Minibinder substitutions against general stress protein 26

The binder covers a surface of general stress protein 26, from Bacillales, made mostly of beta strands and bordered by loops and a helix. All structures and binding effects described here are model predictions, so experiments might show something different.

Target sequence: MSNKEIALQILNENSIGVMATNNNGVPNSRYMTFHYVESKLYTVAKEDSDVVREIKEYGGTHILLGYESDGILETFLEIEGNAATTLNDVVKQQLLEKYSEHADGNFVLIQVTPTRMRIMNKNGKNQEEIQLY

Starting binder, 93 residues: MKLLNAKEFLKALKEWVKNNPEKAKEAHEKFAAAKGIAGAILFYPLTQGDFDEDFRTKKFIKAMQRQMKAVAADLSAVVDDPELKDILSRIKV

Predicted complex (target, then binder):
Amino acid sequence: MSNKEIALQILNENSIGVMATNNNGVPNSRYMTFHYVESKLYTVAKEDSDVVREIKEYGGTHILLGYESDGILETFLEIEGNAATTLNDVVKQQLLEKYSEHADGNFVLIQVTPTRMRIMNKNGKNQEEIQLY
Amino acid sequence: MKLLNAKEFLKALKEWVKNNPEKAKEAHEKFAAAKGIAGAILFYPLTQGDFDEDFRTKKFIKAMQRQMKAVAADLSAVVDDPELKDILSRIKV
């Protein structure tokens, strides 16, 4: 499989990743649920959460998706992108229904536009940037 | 030995970090040295993470625990502190 095909497999088969954001020059990160559709990554967070505050200050983000240590399949996807809150009630509700049983409170939808992707740890080597366009 | 769910596991790691700030810094440095920027990013949610268990589905929590187990195993391979290694061994899948 090509690196682009592997990346698409990871994007479509893995819903949980780690999202890194900038907290006044200090990295902050957390586990997030992602949904990949139409070349964008979507996640939800509470309106008053650190991740929402941080991306409003600076949208640059780094995402690691598909991190597993199970022998042969030790590859994972590194994604750089720009995160912003967005208004799309249909996508937000689809995500909340899929990943939340009791979604009480004010949630916002976060859209991440990927700018760079790499396959990491393929046969012990990080791969070159995947062309998105 | 008692296995820990995601919330209990994060709490145990946060407590260990609070009680062992110099060892926590060393563990972070060793993981980042072993995994590069990915190690730094993966280390942070184990020590600073929080989540509302009532918010998330069982499928999400299970997937998160598998990711935590993978990260914990890799971290355990590069650190020496026996108390930390014990906590890292307890993540429930």

The first candidate changes L to R at position 42, in the binder's third helix, where leucine rests against target L64 and Y67. When arginine is introduced, the predicted complex is far weaker. No reliable pose emerges, but a charge is probably costly to bury on this nonpolar patch.

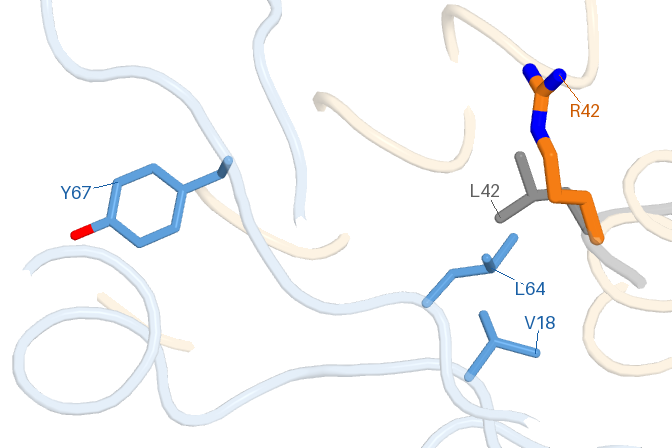
L to R at position 42, with the old side chain gray, the new one orange and target V18, L64 and Y67 blue. Throughout, dashed lines are the polar contacts of just the one model drawn; the text goes by what most predictions agree on, which may be fewer bonds.

The next candidate pairs F to V at position 60 with V to E at position 71. In the fourth helix, binder F60 touches target I16 and T33, and binder V71 touches target Y67. When both are applied, contact with the target is expected to weaken sharply. The pose is uncertain, and either the lost ring or the acid facing an aromatic residue could be responsible.

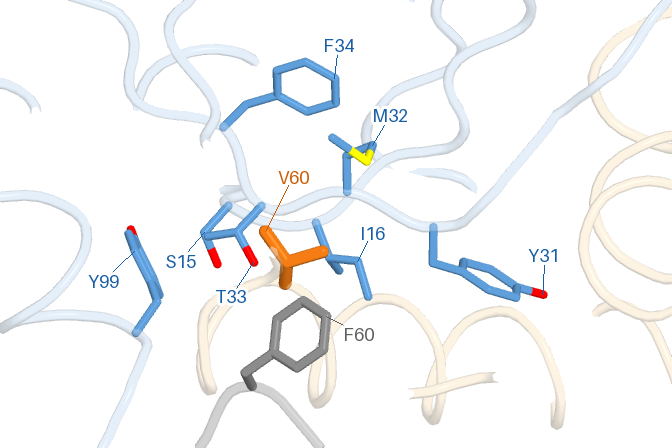
F to V at position 60, overlaid on the earlier pose, with target I16, Y31, T33 and Y99.

K to G at position 35 comes with F to L at position 55. Binder K35 grazes target Y67, while the binder's loop residue F55 lies against target L96, S100 and F107. This variant is predicted to bind far less avidly than the starting design. It has no dependable pose. Glycine may loosen the second helix, or leucine may fill less space than the ring.

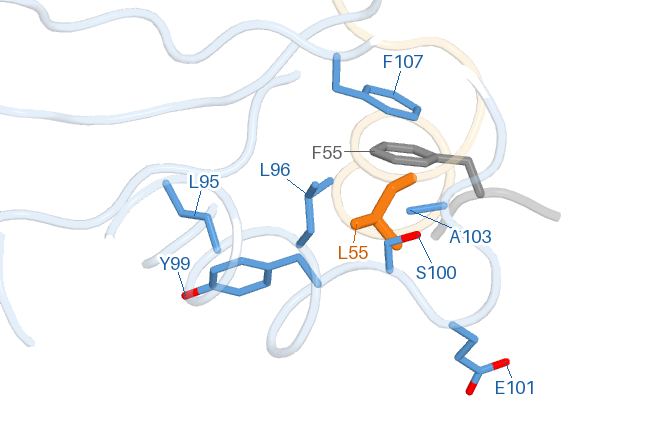
F to L at position 55, overlaid on the earlier pose, with target L96, S100 and F107.

L to Y at position 46 replaces a third-helix residue that only brushes target Y31. Predicted binding trails that of the starting design. The tyrosine cannot be placed with confidence, so crowding by its larger ring is only a possibility.

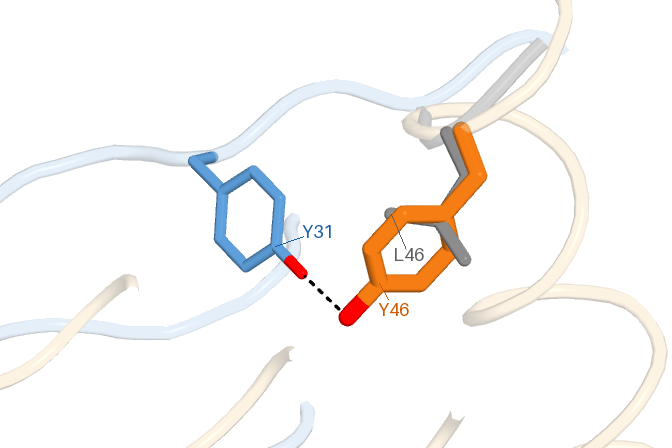
L to Y at position 46, beside target Y31.

L to F at position 42 again replaces the leucine against target L64 and Y67. For this variant, the modelled interface binds worse. The ring keeps both partners and adds target V18 and F76, but binder P45, F55 and Q67 lose packing against target R30, S100 and I16, respectively. Like arginine, phenylalanine may fit this space less comfortably than leucine.

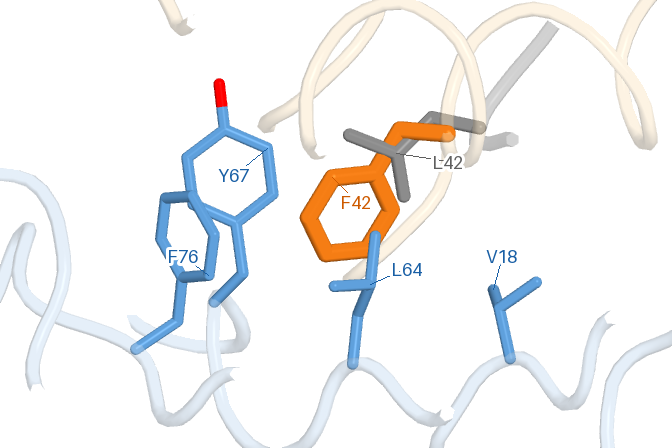
L to F at position 42, among target V18, L64, Y67 and F76.

A to W at position 38 enlarges a third-helix residue that sits against target L64 and F76. When tryptophan is introduced, the computed complex is weaker. Its geometry is unresolved, but the helix plausibly lies too close to the target to admit so large a side chain.

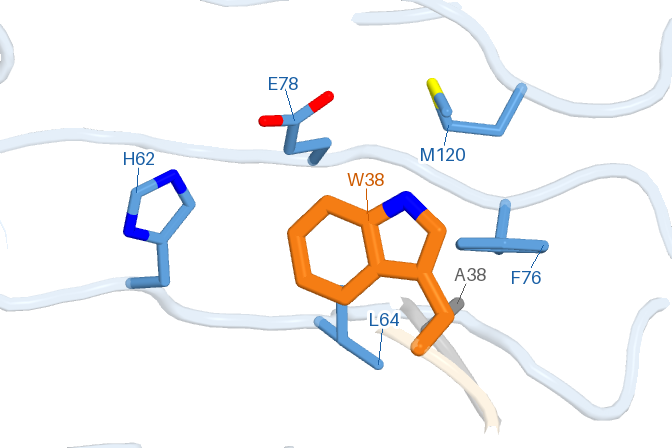
A to W at position 38, near target H62, L64 and F76.

Y to H at position 44, still on the starting design, alters a third-helix residue that leans on target N28. When it is applied, contact with the target is expected to strengthen greatly. Histidine hydrogen-bonds to target N28 and packs against it and S29. Binder K35 also gains a hydrogen bond to the backbone of target K122, and binder L42 reaches target V18. The smaller polar ring seems to suit these polar strand residues, and this becomes the best design so far.

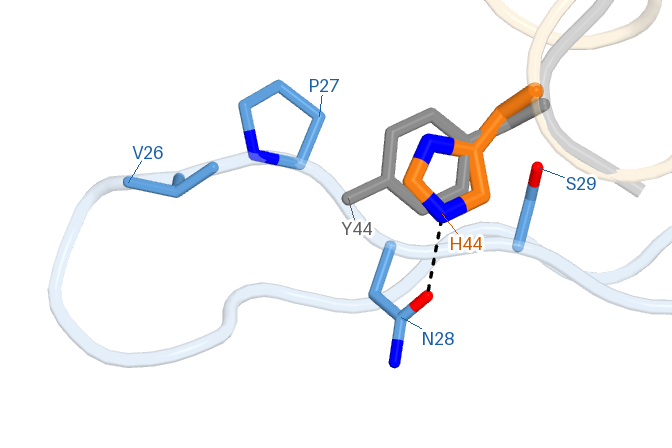
Y to H at position 44, beside target P27, N28 and S29.

K to S at position 59 is combined with Q to N at position 67, both in the fourth helix. Binder K59 has no stable partner, whereas Q67 hydrogen-bonds to the backbone of target I16 and touches target Y31 and E68. The variant is predicted to bind less avidly than the best design so far. Serine skims target K98 and Y99, asparagine bonds to target Y31 and the Y67 backbone, and the bond to target K122 disappears. The shorter amide may fail to reach target I16, though neither substitution is tested alone.

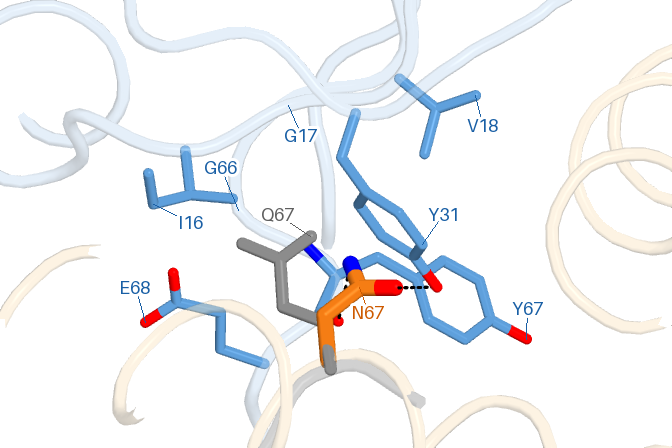
Q to N at position 67, among target I16, Y31, Y67 and E68.

A to K at position 63 lengthens a fourth-helix residue that touches target I16. Predicted binding falls behind that of the best design so far. Lysine keeps the contact and binder Q67 gains a hydrogen bond to target E68, but the bond to target K122 is again lost. A charge beside a nonpolar side chain may be unfavorable, although the contacts give no clear cause.

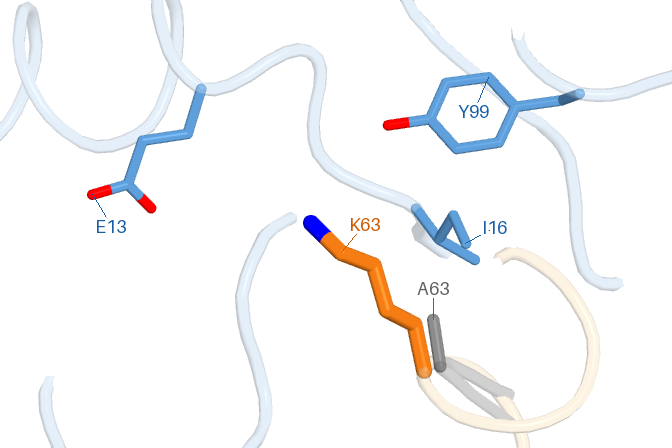
A to K at position 63, near target E13, I16 and Y99.

P to A at position 45 replaces a third-helix proline resting on target S29 and Y31. For this variant, the interface is predicted to bind better. Alanine adds contact with target V18 and R30, its backbone hydrogen-bonds to target S29, and binder L46 settles against target Y31. Removing proline probably lets the helix seat more easily, even though binder D50 now approaches the like-charged target D50. The substitution is carried forward with H44.

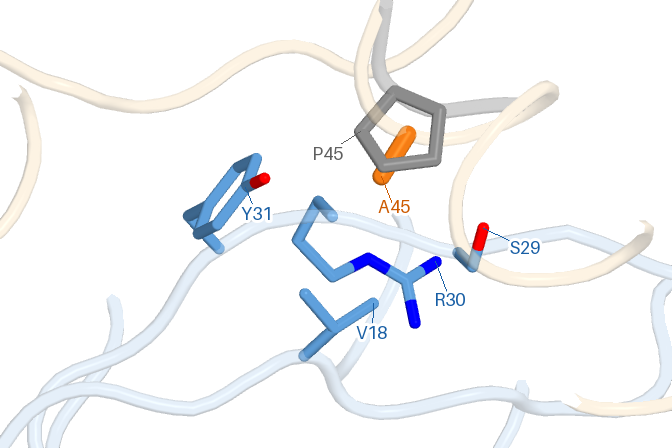
P to A at position 45, with target V18, S29, R30 and Y31.

F to L at position 55 now appears alone. The phenylalanine touches target V44, L96, S100 and F107, with a backbone hydrogen bond to S100. When leucine is introduced, the modelled complex is about as tight, and F55 stays. Leucine retains only target V44, but a new salt bridge from binder D54 to target K46 may help compensate. This casts suspicion on G35 in the earlier pairing, although the surrounding design has since changed.

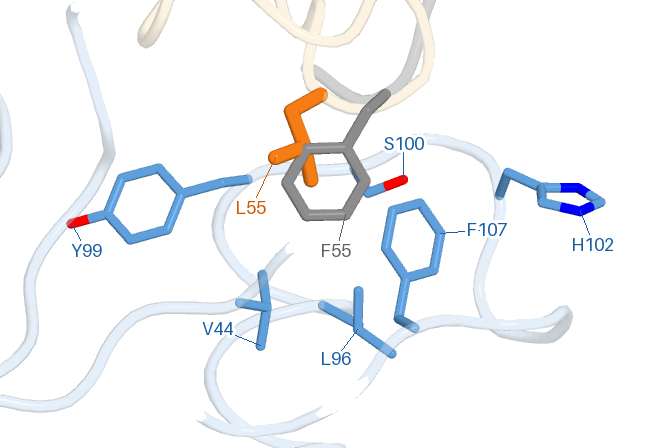
F to L at position 55, with target V44, L96, S100 and F107.

F to W at position 51 changes a loop residue with no lasting target contact. When it is applied, binding is expected to persist essentially unchanged. Tryptophan finds no steady partner either, which probably explains the result, and it is not kept.

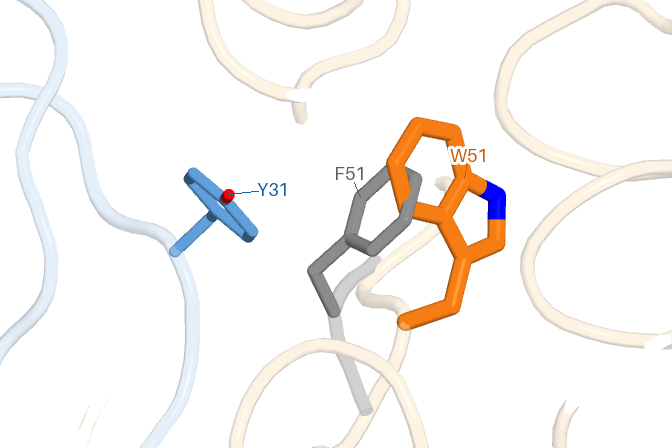
F to W at position 51, with target Y31.

D to K at position 54 accompanies R to Q at position 66. Binder D54 only grazes target H102, while binder R66 forms a salt bridge with target E68. The variant is predicted to bind about as well as the best design so far, which stays in place. Lysine remains peripheral and glutamine gives up the bridge, suggesting that this charge pair contributes little.

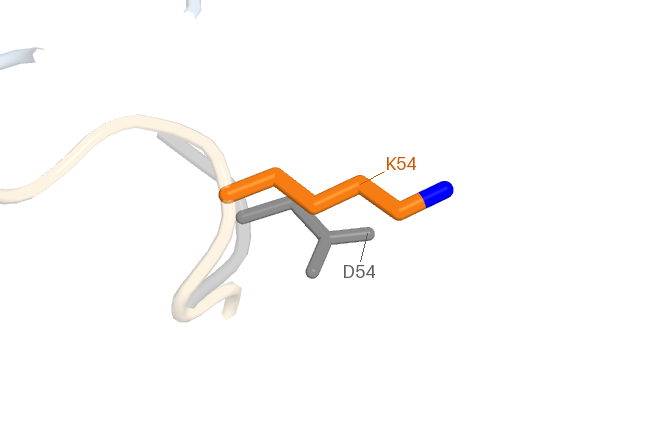
D to K at position 54, with no target residue near enough to draw.

R to M at position 56 is paired with F to D at position 60. In the binder's loop, R56 touches target M32 and hydrogen-bonds to target T33, while binder F60 lies against target S15, I16 and Y99. Predicted binding surpasses that of the best design so far, and both substitutions are kept. Methionine makes only glancing contacts, while aspartate hydrogen-bonds to target S15 and still touches I16. The backbone of binder F55 trades its bond to target S100 for one to T33, and binder D54 pairs with target K46. The gain may come from the new polar contact, a resettled loop or both.

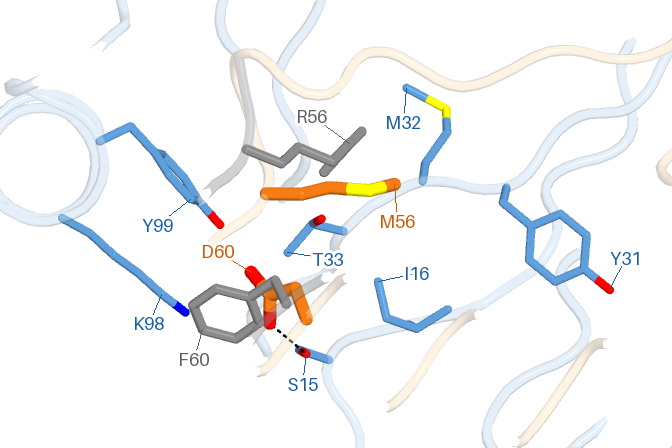
F to D at position 60 and R to M at position 56, with target S15, I16, M32, T33 and Y99.

A to L at position 70 comes with D to K at position 74, both in the fourth helix. Binder A70 meets the target loop at Y67, E68 and S69, and binder D74 hydrogen-bonds to target Y67. For this variant, the computed interface binds about the same, so neither is adopted. Leucine exchanges target S69 for target E74, with which lysine forms a salt bridge. Lost hydrogen bonds to target Y67 and K122 may offset those gains.

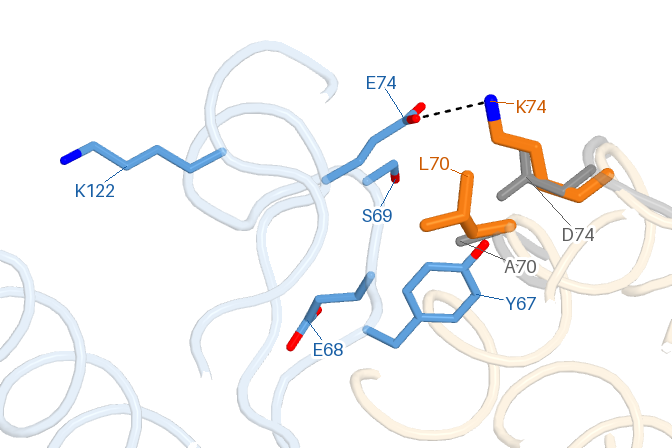
A to L at position 70 and D to K at position 74, with target Y67, E68, S69 and E74.

D to E at position 60 joins R to K at position 66. Binder D60 contacts target S15 and I16, and binder R66 pairs with target E68. When both are introduced, the predicted complex is little different, and neither is kept. Glutamate trades the hydrogen bond to target S15 for one to Y99 and a salt bridge with K98, while lysine has no regular partner. The gains and losses appear to balance.

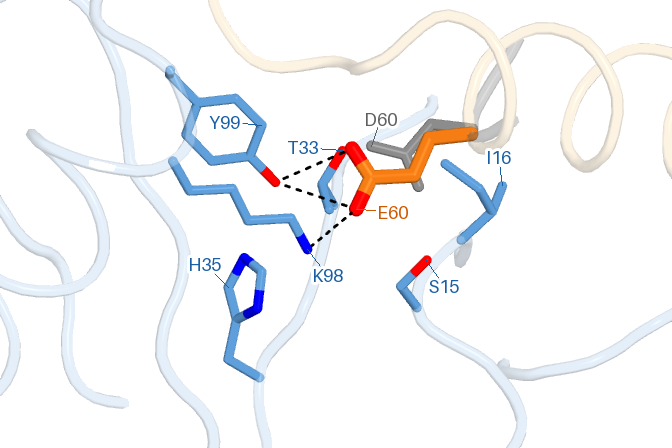
D to E at position 60, with target S15, I16, K98 and Y99.

The best design overall carries H44, A45, M56 and D60, and is predicted to bind far better than the starting design.

Final sequence: MKLLNAKEFLKALKEWVKNNPEKAKEAHEKFAAAKGIAGAILFHALTQGDFDEDFMTKKDIKAMQRQMKAVAADLSAVVDDPELKDILSRIKV

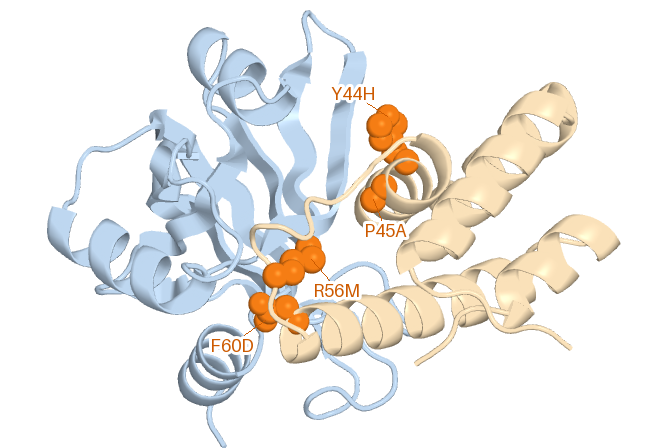
The final complex, with the target pale blue, the binder pale orange and side chains that differ from the start as orange spheres.

The predictions favor a third helix that lies close against the target's strands. Binder A38, I41 and L42 cover the largely nonpolar patch around target V18, L64 and F76, with a small side chain preferred at 38 and a medium aliphatic one at 42. Histidine at 44 and alanine at 45, the gains traceable to single substitutions, supply hydrogen bonds around target S29.

In the binder's loop, the favored design keeps a hydrophobic residue at 55 and acids near target K46. Its fourth helix places M64 and M68 on target Y31, V71 on target Y67, and Q67 within reach of the target I16 backbone. An acid suits position 60, at least alongside M56, and positions 51, 54, 66, 70 and 74 tolerate the changes tried. The predictions disfavor large rings at 38, 42 and 46 and positive charge at 42 and 63. Binder G35, S59, V60, N67 and E71 also warrant caution, though each is seen only in a pair.